The target was the tRNA threonylcarbamoyladenosine biosynthesis protein TsaE from Acidithrix.

Target sequence: MTSSALKGTCKRSVCGTLNEILRVKSSSALETKAIGQRLGSLLHGGDVVLLIGDLGMGKTAITSGIAVGMGISQRVASPTFVMVREYFGSFRLVHCDLYRIDTTRGVDFDDLELFDEDSVTVVEWADLCLWQFDDFDPLVILFANGADEDSRSITFTENNSRWNERFLKF

Starting minibinder sequence: SVRYLTERLKTMYEAHGNEDAHELLQDFRAKKEALHQKYAKLVKEGSGKTDEELQEEYREEYRALYMDFKEKVIEIMANQ

All structures and binding effects described here were predicted by computation, and none was measured experimentally.

The first variant, H36N, altered helix 2 of the binder, where His36 lay against target Phe88 and Arg92 and hydrogen-bonded to the backbone of Gly89. As a result of the swap, predicted affinity decreased, and the starting design remained the parent for further swaps. Asn36 only grazed Phe88 and Arg92 and lost the hydrogen bond, probably because it was too short.

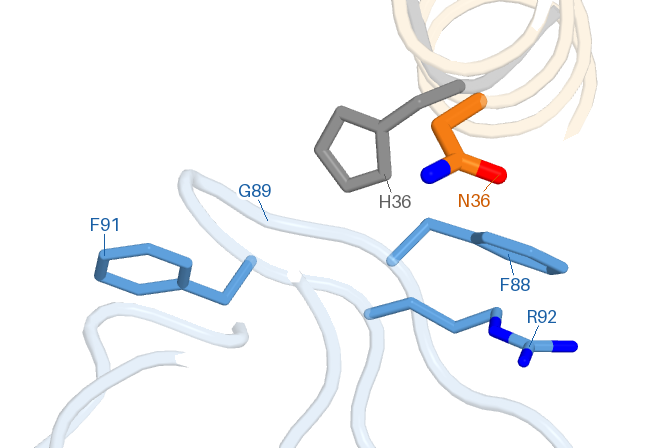
H36N, with the old side chain in gray, the new one in orange, and target Phe88, Gly89, Phe91 and Arg92 in blue. The close-ups each come from a single predicted structure, whose polar contacts are dashed; only those that persist from model to model count as bonds in the text.

I74L changed a helix 3 isoleucine that had no lasting contact with the target. The variant was expected to bind about as well as the parent and was set aside. Leu74 likewise stayed out of the interface.

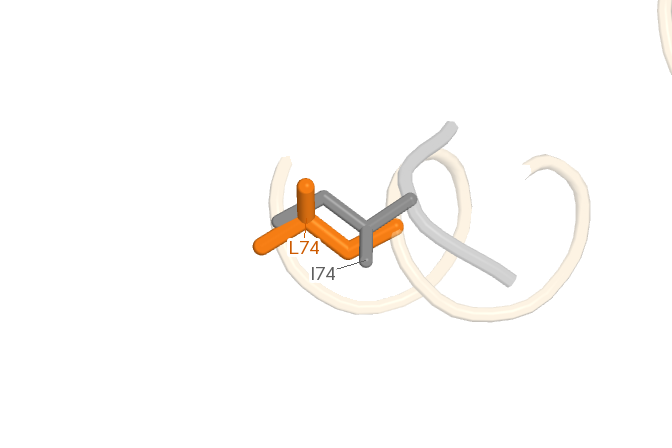
I74L, with no target residue near enough to show.

M12L replaced a helix 1 methionine that also lacked a steady target partner. According to the prediction, the binder became no better or worse at holding the target, and Met12 was retained. Leucine formed no stable contact either.

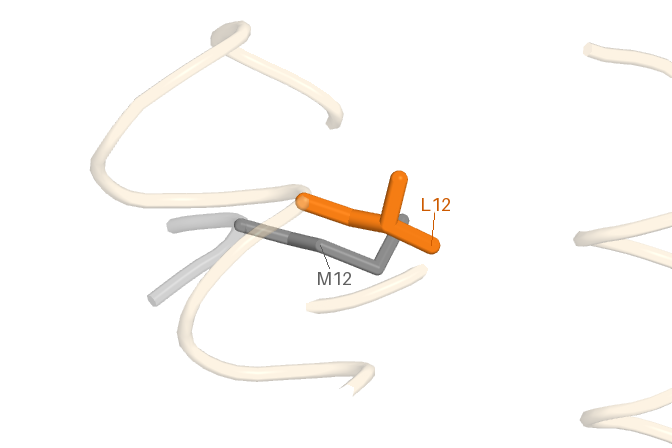
M12L, with no target residue in range.

In helix 3, R63H replaced an arginine that rested against target Glu113 and formed a salt bridge with it. With this swap, computed affinity increased, and the variant became the parent. His63 stayed against Glu113 and hydrogen-bonded to it, while binder Val2 gained contact with Glu113 and a backbone hydrogen bond to target Leu114. The compact ring may have satisfied the carboxylate while leaving room for the binder's N-terminus.

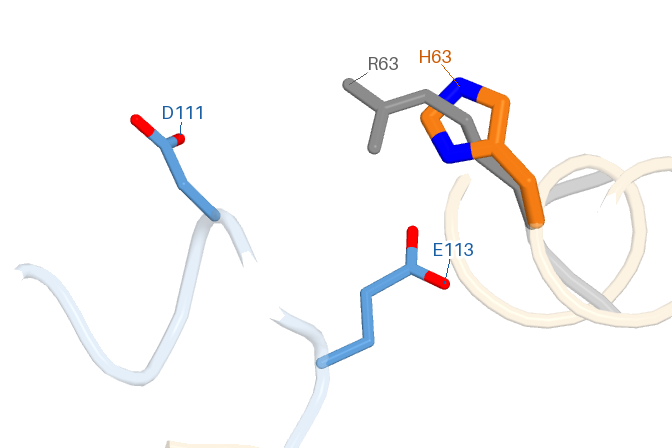
R63H beside target Asp111 and Glu113.

K70Q neutralized a helix 3 lysine that formed a salt bridge with target Asp110. The variant was predicted to bind less tightly than the parent and was dropped. Gln70 found no steady partner. Binder Ser1 gained a hydrogen bond to Asp110, but Val2 and Arg3 lost their backbone bonds to target Leu114 and Phe115. The missing charge pair was the simplest explanation.

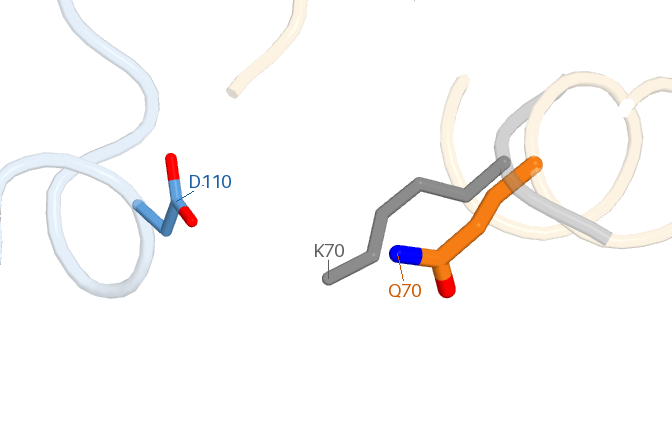
K70Q beside target Asp110.

E52D shortened a helix 3 glutamate that was paired with target Arg85. In the prediction, the binder held the target about as well as before, so the parent stood. Asp52 preserved the salt bridge, suggesting that either acid could reach the arginine.

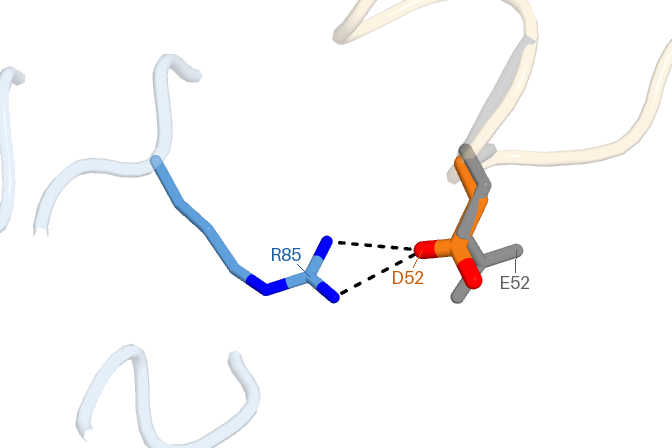
E52D beside target Arg85.

Y39H changed a helix 2 tyrosine that leaned on target Phe88. Modelled affinity fell as a result, and Tyr39 was kept. His39 still touched Phe88, but its smaller, more polar ring probably made a poorer partner for the phenyl group. The backbone bonds from binder Val2 and Arg3 to the target were also lost.

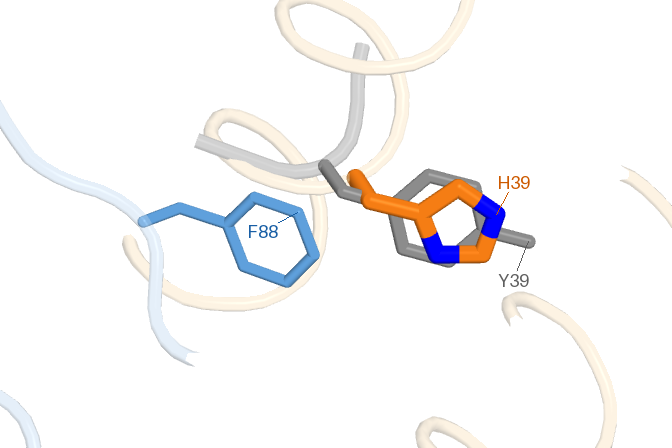
Y39H beside target Phe88.

Y62H replaced a helix 3 tyrosine that contacted target Glu113 and hydrogen-bonded to Asp116. This variant was expected to bind about as tightly as the parent and was not carried forward. His62 remained against Glu113 and bonded to it in place of Asp116, apparently an even trade.

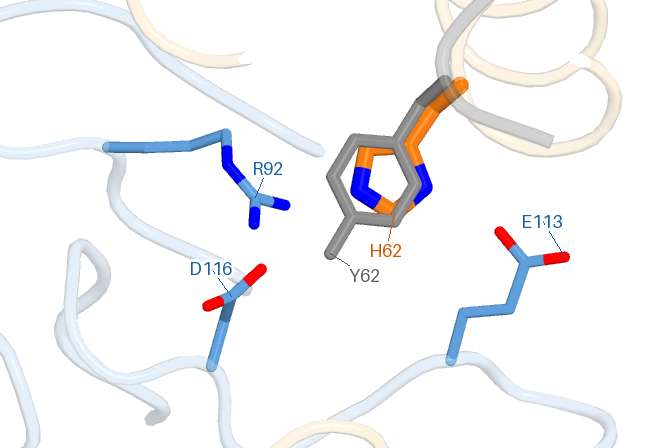
Y62H among target Arg92, Glu113 and Asp116.

V43Y enlarged a helix 2 valine that touched target Gln74. According to the prediction, the swap made the binder better at holding the target, and it joined R63H in the parent. Tyr43 reached both Gln74 and Phe88, and the added aromatic contact plausibly supplied the gain. Elsewhere, binder Ser1 bonded to target Asp110 and binder Tyr62 met target Arg92. The backbone bonds of binder Val2 and Arg3 disappeared here too, which suggested that they were dispensable.

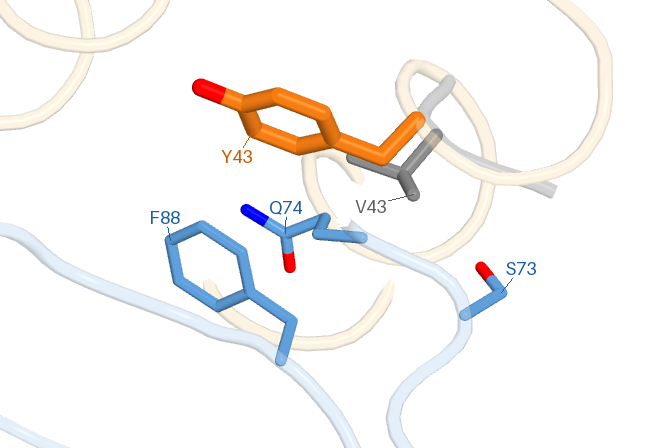
V43Y near target Ser73, Gln74 and Phe88.

H36K returned to the helix 2 histidine, which now touched target Phe88, Phe91 and Arg92 and bonded to the Gly89 backbone. Predicted affinity held after the swap, and His36 stayed. Lys36 kept those contacts and added a bond to the backbone of target Ser90, although binder Gln55 no longer lay against target Glu86. Unlike asparagine, lysine seemed long enough to do the work of histidine.

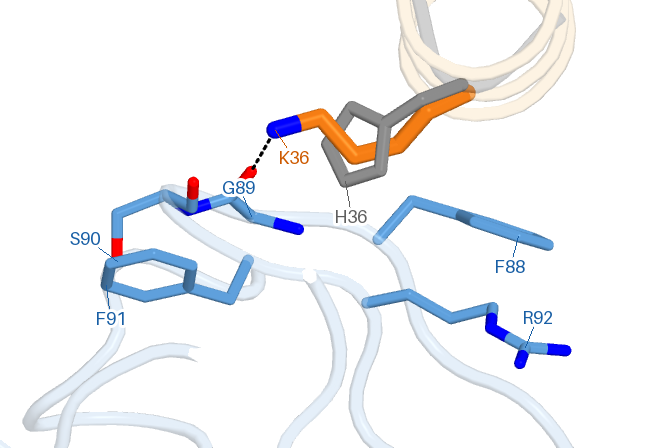
H36K alongside target Phe88, Gly89, Ser90, Phe91 and Arg92.

A40G removed a helix 2 methyl group that only brushed target Phe88. The variant was predicted to bind more weakly than the parent and was discarded. Gly40 was similarly marginal, but binder His36 lost its contacts with target Gly89 and Phe91, and binder Gln55 eased away from target Glu86. Glycine favors helices less than alanine does and may have unsettled the neighboring side chains.

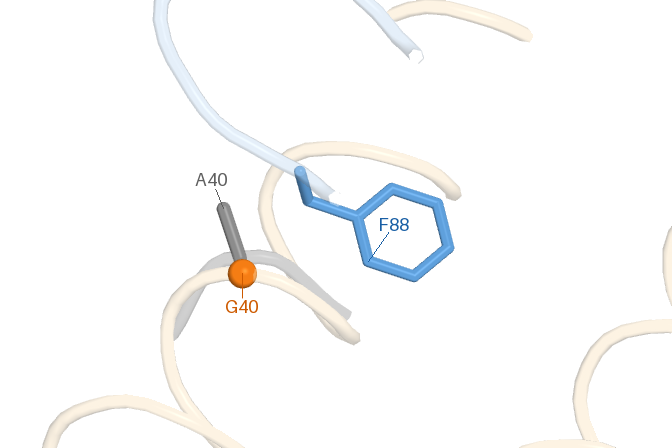
A40G near target Phe88.

In helix 1, R3Q replaced an arginine that lay against target Phe136 and hydrogen-bonded to the backbone of Asp135. The prediction left the binder neither better nor worse at holding the target, and Arg3 remained. Gln3 kept only the Phe136 contact, so the hydrogen bond probably contributed little.

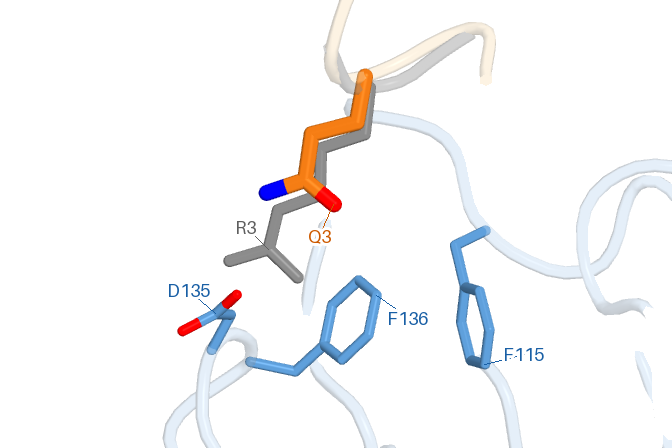
R3Q near target Phe115, Asp135 and Phe136.

E7N neutralized a helix 1 glutamate with no persistent target contact. Computed affinity was essentially unchanged, and the swap was not adopted. Asn7 did not engage the target either.

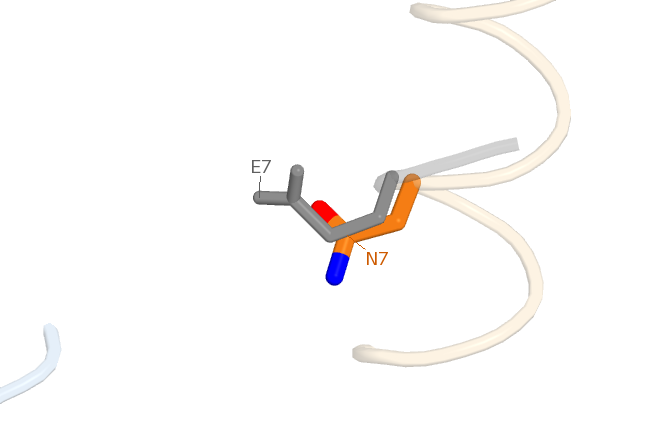
E7N, with no target residue close enough to appear.

Y62R placed a positive charge in helix 3, where Tyr62 touched target Arg92 and Glu113 and bonded to Asp116. The variant was expected to bind more tightly than the parent and took its place. Arg62 formed salt bridges with target Asp116 and Asp118, while binder Tyr66 gained a hydrogen bond to Asp116 and binder Val2 lost contact with it. Arg62 also lay against the like-charged Arg92, but pairing with the acids, which tyrosine and histidine had not done through salt bridges, apparently outweighed the repulsion.

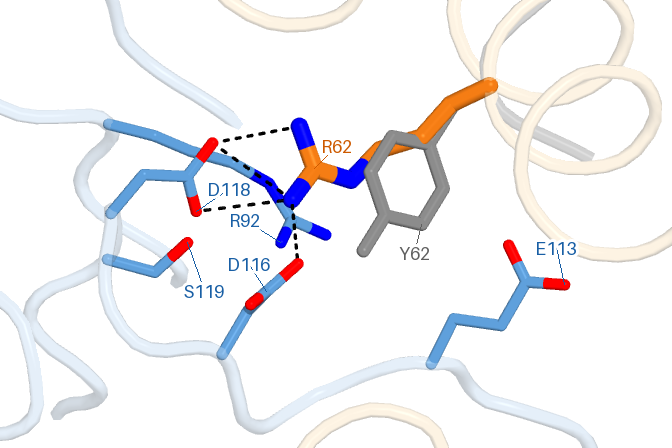
Y62R among target Arg92, Glu113, Asp116, Asp118 and Ser119.

R59K exchanged a helix 3 arginine that bonded to the backbone of target Val84 and formed a salt bridge with Glu86. According to the prediction, the binder's hold was about the same, and Arg59 was retained. Lys59 kept the backbone bond and touched Glu86 without a salt bridge, so a nearby positive charge may have sufficed.

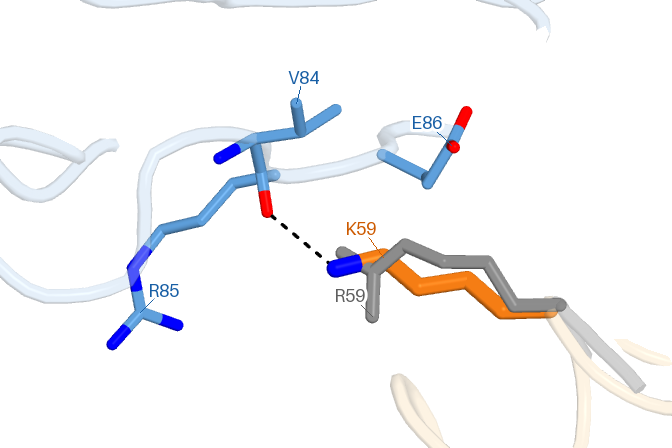
R59K beside target Val84, Arg85 and Glu86.

T6Y enlarged a helix 1 threonine that scarcely reached target Glu117. As a result, predicted affinity decreased, and the parent was kept. Tyr6 pressed against Glu117 and hydrogen-bonded to it, and binder Ser1 and Arg3 settled against target Asp110, but binder Lys32 lost its close packing with target Asp116. The bulky ring may have shifted the fit, though the contacts did not clearly explain the result.

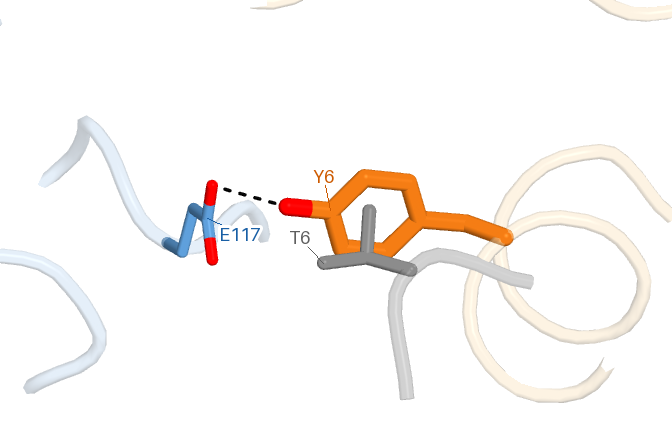
T6Y beside target Glu117.

The best design overall was V43Y/Y62R/R63H, which was predicted to bind far better than the starting minibinder.

Final sequence: SVRYLTERLKTMYEAHGNEDAHELLQDFRAKKEALHQKYAKLYKEGSGKTDEELQEEYREERHALYMDFKEKVIEIMANQ

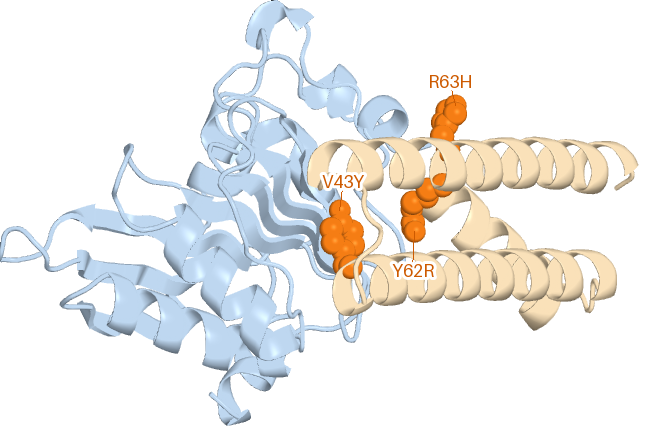
The final complex, with the target in pale blue, the binder in pale orange and the side chains of V43Y/Y62R/R63H as orange spheres.

The predictions favored an interface carried mainly by binder helices 2 and 3. Around target Phe88, they preferred large aromatic side chains at binder positions 39 and 43, alanine over glycine at 40, and a hydrogen-bond donor at 36 long enough to reach the target's Gly89 backbone. Facing the target's acidic stretch from Asp110 to Asp118, they favored arginine at binder position 62, histidine at 63 and lysine over glutamine at 70, although the Lys70 salt bridge was not among the final contacts. Binder Lys10, Arg29 and Lys32 supplied further salt bridges to that stretch. Along the target strand bearing Arg85 and Glu86, binder Asp51, Gln55, Tyr58 and Arg59 made the contacts, and either acid at 52 or either arginine or lysine at 59 was tolerated. The changes to avoid in the binder, according to the predictions, were a short side chain at 36, a smaller polar ring at 39, glycine at 40, loss of the charge at 70 and a bulky ring at 6.